Nanobody variants against a bacterial RNA-binding S4 domain-containing protein

The target is an RNA-binding S4 domain-containing protein from bacteria.

Target sequence: MSGRKLQQLDFALRGEFITLDALLKATGLADSGGAAKQLIQSGQVQVDGREELRRGAKLRAGQVVAVSGARVRLLAAEGAGSA

Starting nanobody, numbered sequentially along the chain: DVQLVESGGGLVQAGGSLRLSCAASGFTSSDGFGYWGRQAPGKGREWVSGIVDEPGSTAYASSVKGRFTISRDNAKNTLYLQMNNLKPEDTALYYCARGKDVSSDDDPAYWGQGTQVTVSS

Folding the sequences together gives this model.
Amino acid sequence: MSGRKLQQLDFALRGEFITLDALLKATGLADSGGAAKQLIQSGQVQVDGREELRRGAKLRAGQVVAVSGARVRLLAAEGAGSA
Amino acid sequence: DVQLVESGGGLVQAGGSLRLSCAASGFTSSDGFGYWGRQAPGKGREWVSGIVDEPGSTAYASSVKGRFTISRDNAKNTLYLQMNNLKPEDTALYYCARGKDVSSDDDPAYWGQGTQVTVSS
């Protein structure tokens, strides 16, 4: 019966980090930089279960970003920093 | 003017493969982002896969991870979605979206019209 569309996304980082606003744009959770800024600064985004208000927050492998309708797990890209 | 043209959709049996293309014109994308979304009848829009130009990080919805592969050809200004092991629940209109500056407040996203994928069985 639920009409809710919760998505689970896996994001593979090739570099060390991605900024929160870039992540939201790349996953379609924000349609523009301004939309990303609005989501973040209005307190609608959590990182590792805590509210994050900084659009430039650096996100690294192992972290989880939550926003209404989606959860994004950041993973290390194949071969990155792991033997 | 910016145009995004999706292609590669069609009717395919479950277990089959398709490759979708999203060719852009009037748009320089070397520093941007791109993603594929889909919308099935009677359901909301679902984000499928995306790529960010630097350092080329990719992301997938868990429902497609391991079956779909996003890639990008900067010389042709084209995004691809290789879809393997297709299932009936993958049936949807697949659309691409592109933006040229991942960091800019003012960059609009551009969308194509979509290409239909129908998986029978």

All structures and effects on binding described here are computed by a model that predicts and scores the interface, and none is measured.

Step 1. The mutation D105Y, in the binder's CDR3, scores below the starting design, which remains the reference, meaning the best design so far. Asp105 forms salt bridges with target Lys37 and Arg55 and a main-chain hydrogen bond with target Gly34. With tyrosine, the model cannot place the binder reliably. Removing a negative charge from beside two basic residues is a plausible cause.

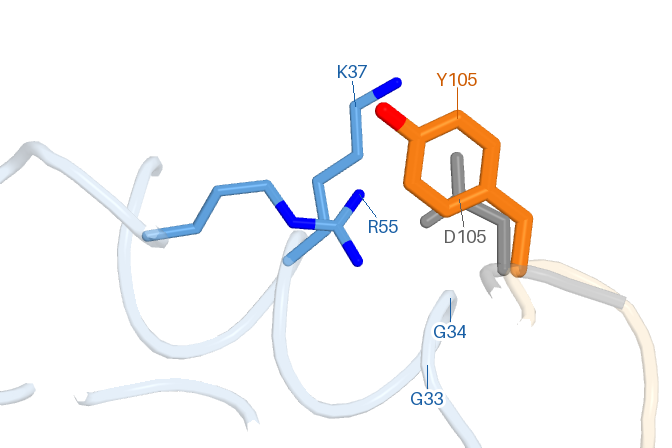
D105Y laid onto the earlier design's pose, with the old side chain in gray, the new one in orange and target Gly33, Gly34, Lys37 and Arg55 in blue. Dashes in these pictures mark polar contacts in a single prediction; the description keeps to bonds found in a majority of the models.

Step 2. With A59S in CDR2, the design scores below the reference. The methyl group of binder Ala59 rests against target Phe11, whereas the serine variant has no dependable predicted arrangement. Serine adds only a hydroxyl, which suggests that this spot beside an aromatic ring tolerates little extra size or polarity.

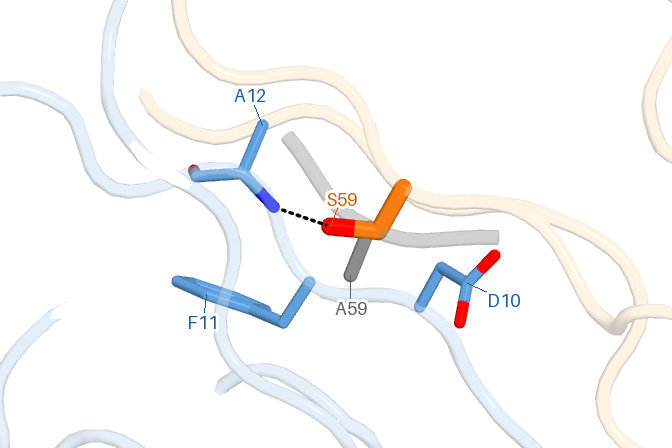
A59S beside target Asp10, Phe11 and Ala12.

Step 3. V52P, also in CDR2, scores below the reference. Binder Val52 lies against a nonpolar cluster of target Phe11, Ile18 and Ala26, and with proline the geometry of the complex becomes uncertain. Proline restricts the backbone and lacks an amide hydrogen, so it may distort the start of the loop as well as remove the valine's packing.

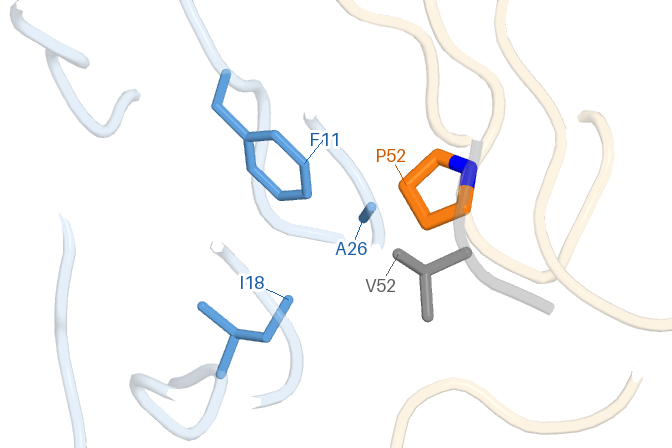
V52P with target Phe11, Ile18 and Ala26.

Step 4. The CDR2 mutation S57G scores about level with the reference and is not kept. Binder Ser57 contacts target Phe11 and Leu13 and hydrogen-bonds to the backbone of target Arg14, while glycine only grazes this stretch. Binder Pro55 also loses its contacts with target Arg14 and Gly15, but binder Gly56 gains a main-chain hydrogen bond with Arg14, which may offset these losses.

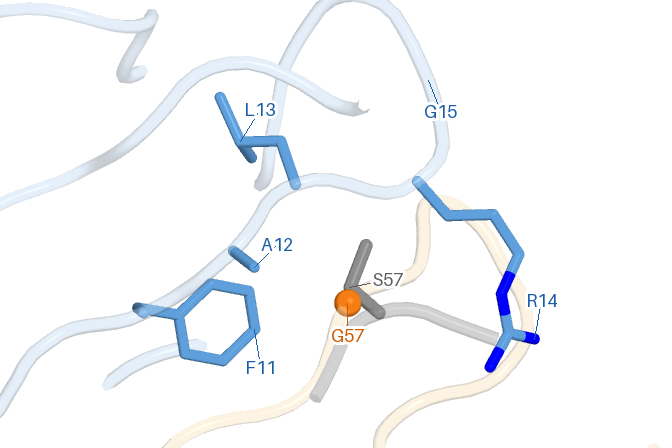
S57G along the target segment from Phe11 to Gly15.

Step 5. D105S puts the design below the reference. Serine is small and polar, but it cannot reproduce the aspartate's salt bridges to target Lys37 and Arg55, and the model settles on no clear binding mode. Since a small and a large neutral residue both fall short, charge is probably what matters at binder position 105.

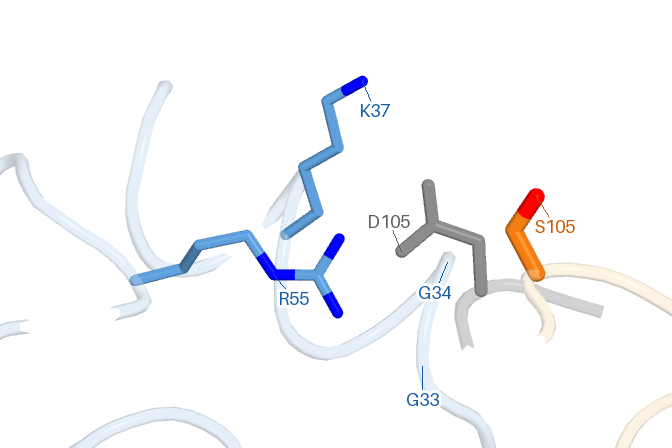
D105S near target Gly33, Gly34, Lys37 and Arg55.

Step 6. In CDR1, G34L scores below the reference. Binder Gly34 has no stable contact with the target, yet leucine here leaves the placement of the nanobody in doubt. No lost contact explains this. The added bulk might disturb the binder's own structure between Phe33 and Tyr35, both of which touch the target.

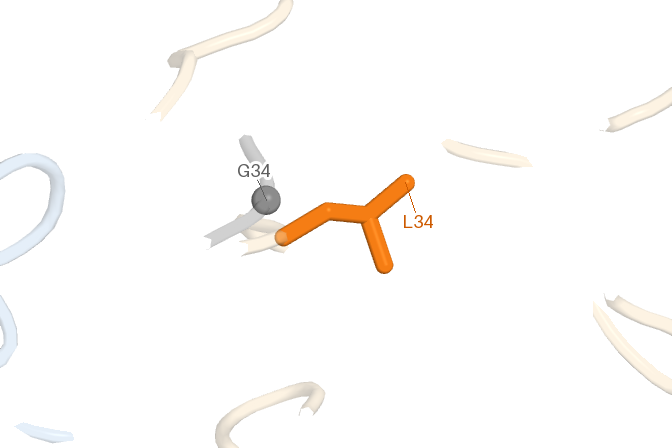
G34L in the binder, with no target residue close enough to be drawn.

Step 7. P55G in CDR2 scores much the same as the reference, which stays unchanged. Binder Pro55 leans on target Arg14 and Gly15, whereas glycine just brushes Arg14. Binder Trp47 also loses a hydrogen bond to the backbone of target Ala26. Neither the proline's packing nor its rigidity appears essential in this design.

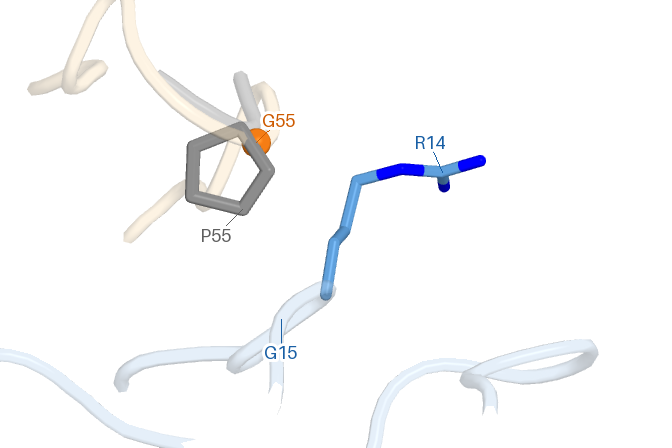
P55G next to target Arg14 and Gly15.

Step 8. The A59K variant scores below the reference. A long, charged side chain replaces the binder methyl group that meets target Phe11, and no trustworthy model of the complex results. As with serine, the likely difficulty is fitting a larger, more polar residue into a close nonpolar contact.

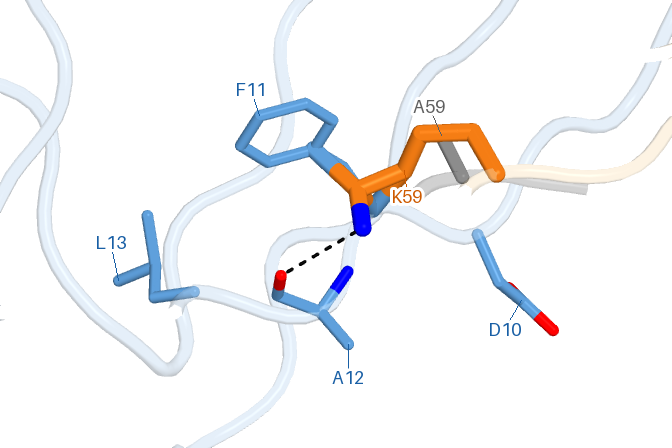
A59K with target Asp10, Phe11, Ala12 and Leu13.

Step 9. S57D scores above the reference and takes its place. Like serine, binder Asp57 sits against target Phe11 and Leu13 and hydrogen-bonds to the backbone of target Arg14, while binder Pro55 loses its contact with target Gly15. The contacts alone therefore do not explain the gain. A carboxylate may accept a stronger hydrogen bond, or benefit from the positive charge of Arg14, although no salt bridge is seen.

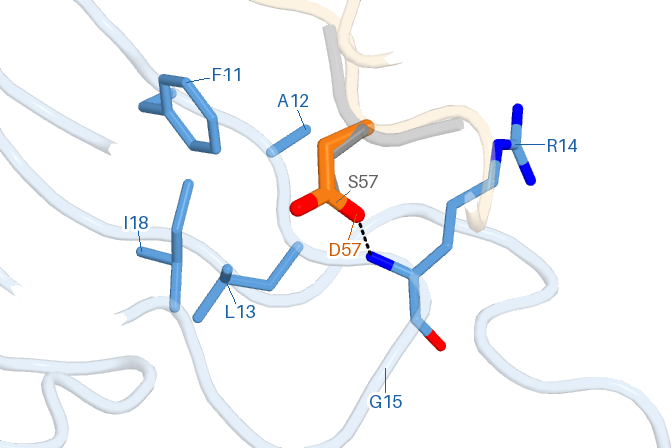
S57D among target Phe11, Leu13, Arg14 and their neighbors.

Step 10. D57M scores far below the new reference. Methionine keeps the contacts with target Phe11 and Leu13 and reaches Ile18, but gives up the hydrogen bond to the Arg14 backbone. Binder Val52 loses touch with target Phe11. Elsewhere, binder Asp105 gains a salt bridge to target Lys37 relative to the reference, and binder Ala109 comes against target Asp31. These additions apparently cannot compensate for exchanging a short polar group for a longer hydrophobic one.

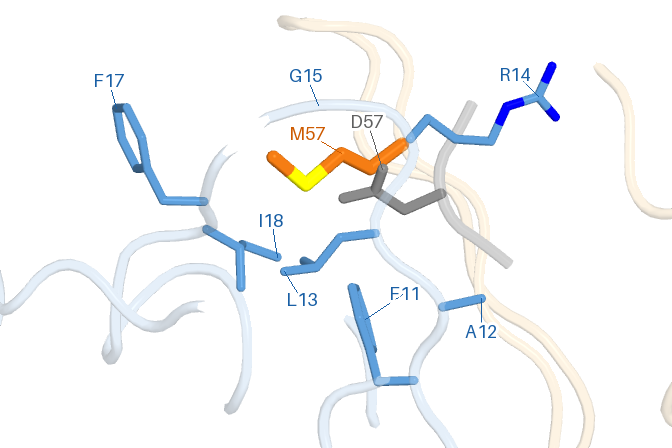
D57M with target residues including Phe11, Leu13, Arg14 and Ile18.

Step 11. With D31N in CDR1, the design scores above the reference, and the mutation is carried forward alongside S57D. Neither aspartate nor asparagine at binder position 31 makes a persistent contact with the target, so the interface offers no direct explanation. The change removes a negative charge at nearly constant size and could act through loop conformation or overall electrostatics.

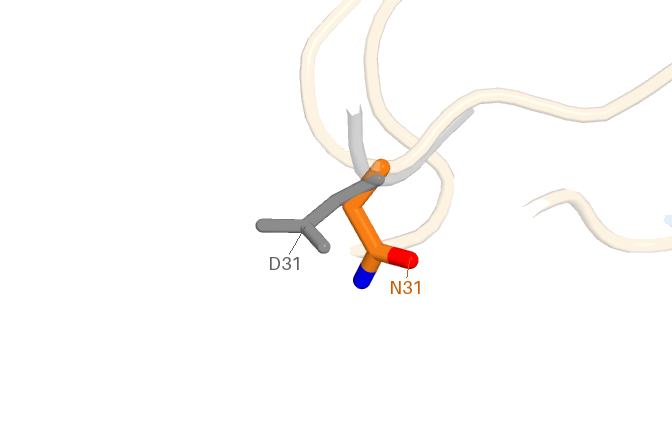
D31N in the binder, with no target residue near enough to appear.

Step 12. Together, F33Y in CDR1 and A109P in CDR3 score above the reference, and both are retained. Binder Tyr33 covers target Lys25 and Ala26 as phenylalanine does, and binder Pro109, like alanine, makes only marginal contact with target Asp31. The unchanged contacts leave the gain unexplained. Tyrosine adds a hydroxyl to the ring and proline may stiffen CDR3, but neither mutation can be credited separately.

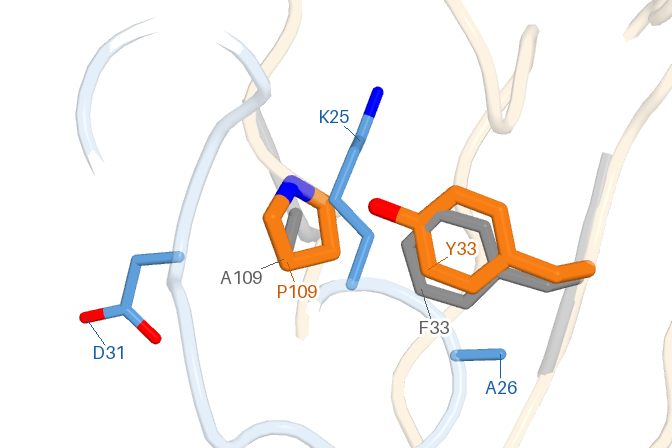
F33Y and A109P with target Lys25, Ala26 and Asp31.

Step 13. D57W drops the score far below that of the reference. Tryptophan spreads over target Phe11, Leu13, Ile18 and Ala26, but lacks the aspartate's hydrogen bond to the backbone of target Arg14. As with methionine, wider nonpolar contact accompanies a much poorer result. Binder position 57 seems ill suited to hydrophobic bulk, despite its hydrophobic neighbors.

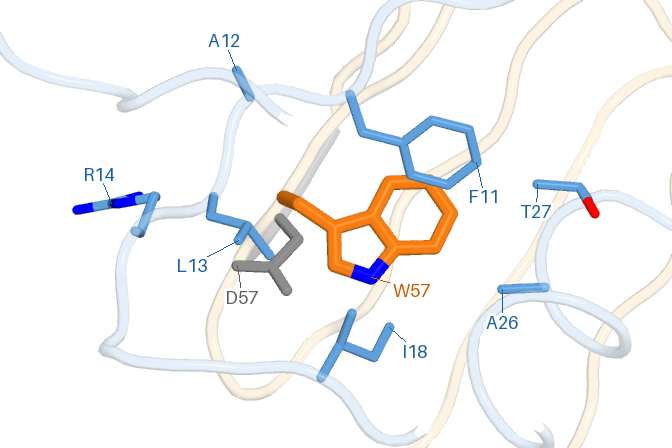
D57W with target residues including Phe11, Leu13, Arg14, Ile18 and Ala26.

Step 14. A59N scores far below the reference. Alanine fits against target Phe11, whereas asparagine leaves the model without a reliable docking position. The flanking binder residues Thr58 and Tyr60 form main-chain hydrogen bonds with target Ala12 and Asp10, holding the chains close. Serine, lysine and asparagine may all be too large or too polar for the space left.

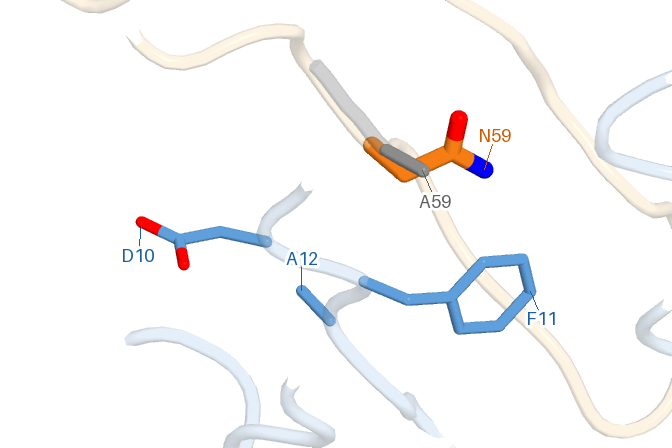
A59N beside target Asp10, Phe11 and Ala12.

Step 15. The combination of Y35I in CDR1 and G56W in CDR2 scores far below the reference. Binder Tyr35 rests on target Gly28, while isoleucine meets target Ala26 instead. Binder Trp56 lies against target Arg14, which glycine scarcely reaches. Binder Pro55 regains contact with target Gly15, and binder Asp105 loses a main-chain hydrogen bond that it makes with target Gly33 in the reference. The cost could come from losing the aromatic ring, the flexible glycine or both.

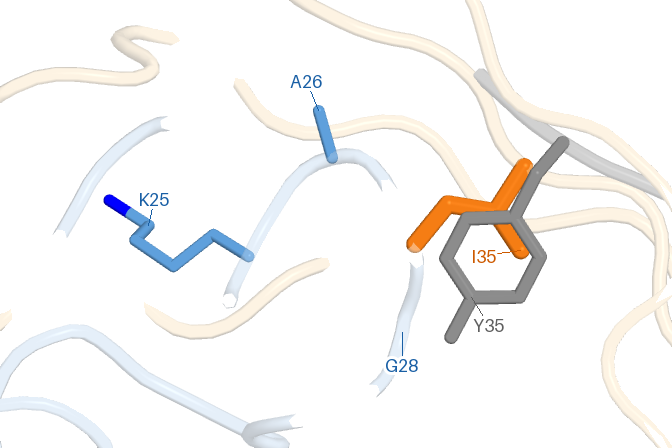
Y35I near target Lys25, Ala26 and Gly28.

Step 16. In CDR3, S104D scores below the reference. Binder Ser104 hydrogen-bonds to target Lys25 through both its backbone and its hydroxyl, and its main chain also bonds with that of target Gly33. Aspartate keeps only the backbone bond to Lys25 and forms no salt bridge with it. A small, well-placed hydroxyl seems more useful here than a complementary charge.

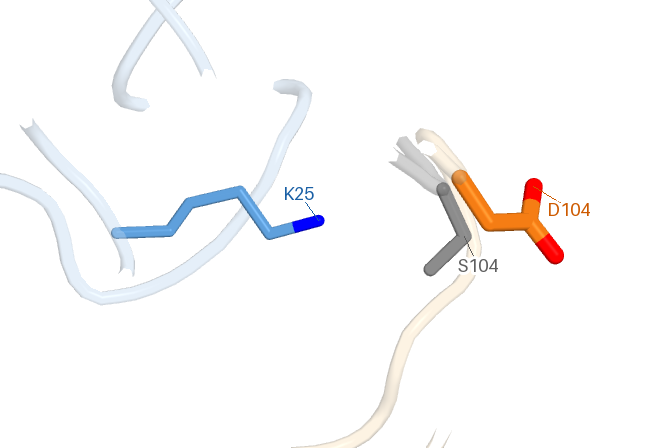
S104D next to target Lys25.

Step 17. Pairing D57S with T58L in CDR2 gives a score below the reference. Binder Ser57 retains the contact with target Phe11 and the bond to the Arg14 backbone, but no longer meets Leu13. Binder Leu58 preserves the main-chain bond to target Ala12. A potentially repulsive approach of binder Lys65 to target Arg73 disappears without rescuing the design. The result agrees with the preference for aspartate in step 9, though the share of T58L is unknown.

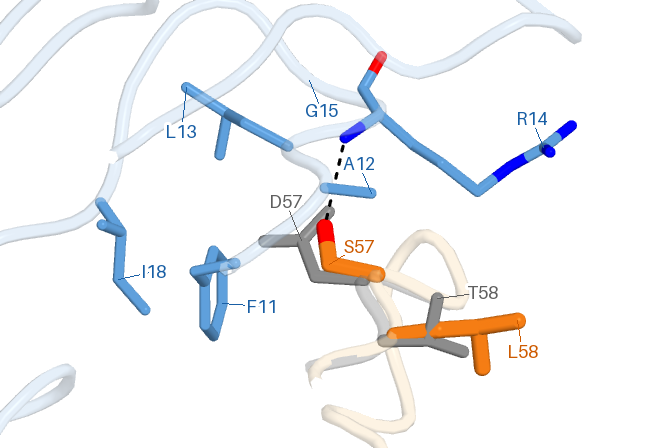
D57S and T58L with target Phe11 through Gly15 and Ile18.

Step 18. The P55E variant scores below the reference. Binder Pro55 sits against target Arg14, whereas glutamate only skims Arg14 and Gly15 and makes no salt bridge. Because glycine also loosens this contact without a clear penalty in step 7, the cost may lie in the glutamate itself, perhaps in adding charge to a loop that already carries binder Asp53, Glu54 and Asp57.

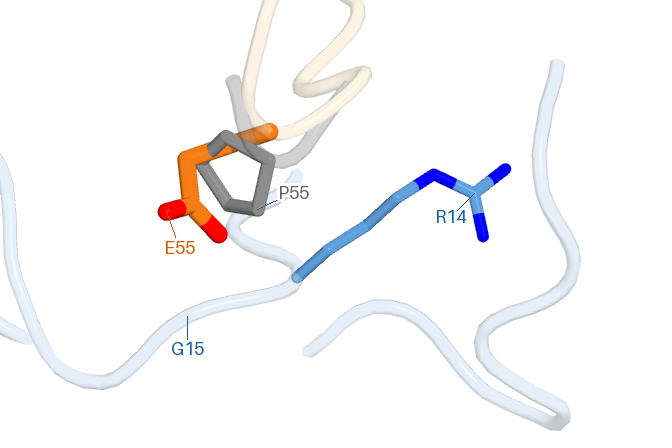
P55E beside target Arg14 and Gly15.

Step 19. D57E scores below the reference. Glutamate preserves the charge and the contacts of binder Asp57, and adds packing against target Arg14 and a hydrogen bond to the backbone of target Gly15. These contacts do not account for the decline. The extra methylene may cost more flexibility on binding or position the carboxylate less comfortably.

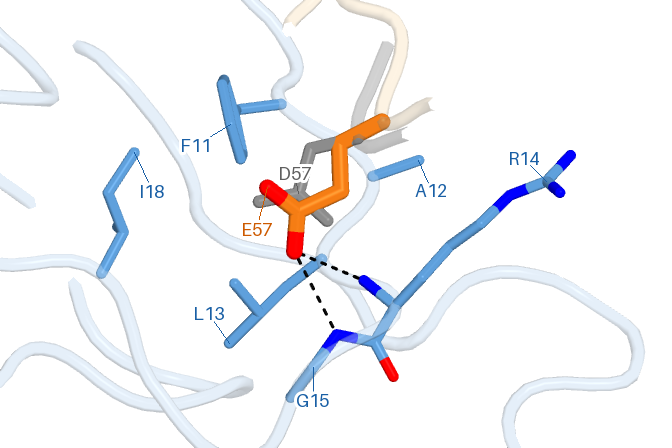
D57E with target residues including Phe11, Leu13, Arg14 and Gly15.

The best design overall is that of step 12, which carries D31N, F33Y, S57D and A109P. It scores far above the starting design, and its interface is predicted with confidence.

Final sequence: DVQLVESGGGLVQAGGSLRLSCAASGFTSSNGYGYWGRQAPGKGREWVSGIVDEPGDTAYASSVKGRFTISRDNAKNTLYLQMNNLKPEDTALYYCARGKDVSSDDDPPYWGQGTQVTVSS

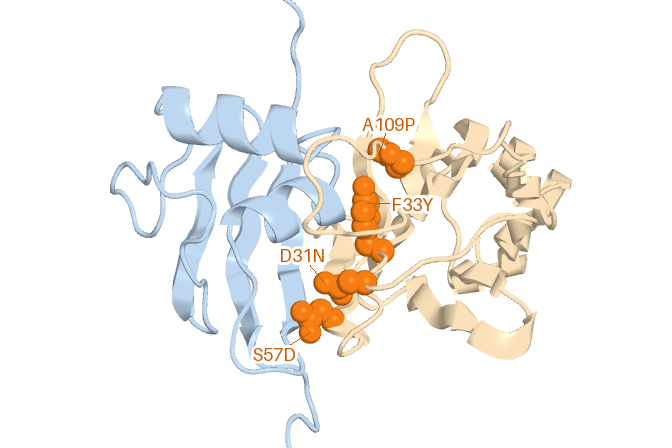
The whole final complex, with the target in pale blue, the binder in pale orange and the side chains that differ from the start as orange spheres.

The predictions favor a binder that pairs with the target's strand from Gln7 to Leu13. Binder Thr58, Tyr60 and Ser62 make main-chain hydrogen bonds to target Ala12, Asp10 and Gln8, respectively. From the binder's framework, Trp47 lies against target Leu9 and Thr27, and Lys65 forms a salt bridge with target Asp10, although neither is varied here. Along this strand, binder position 59 does best as a small, nonpolar alanine against target Phe11, and position 57 as a short, acidic aspartate that reaches the backbone of target Arg14.

On the rest of the site, the favored design sets aromatic residues at binder positions 33 and 35 against target Lys25, Ala26 and Gly28. In CDR3, the backbones of Asp101, Val102 and Ser104 all engage target Lys25, with a small hydroxyl preferred at position 104 and a negative charge at position 105, facing target Arg55. Binder Asn31 and the pair Tyr33 and Pro109 are also favored, for reasons the contacts do not reveal.

The predictions disfavor long or bulky side chains at binder position 57, larger polar ones at 59, neutral replacements at 105, proline at 52, leucine at 34, and Y35I combined with G56W. They also disfavor glutamate at 55 and aspartate at 104, even though basic target residues lie nearby. Against this target, a close fit of short side chains appears to count for more in predicted binding than added contacts or added charge alone.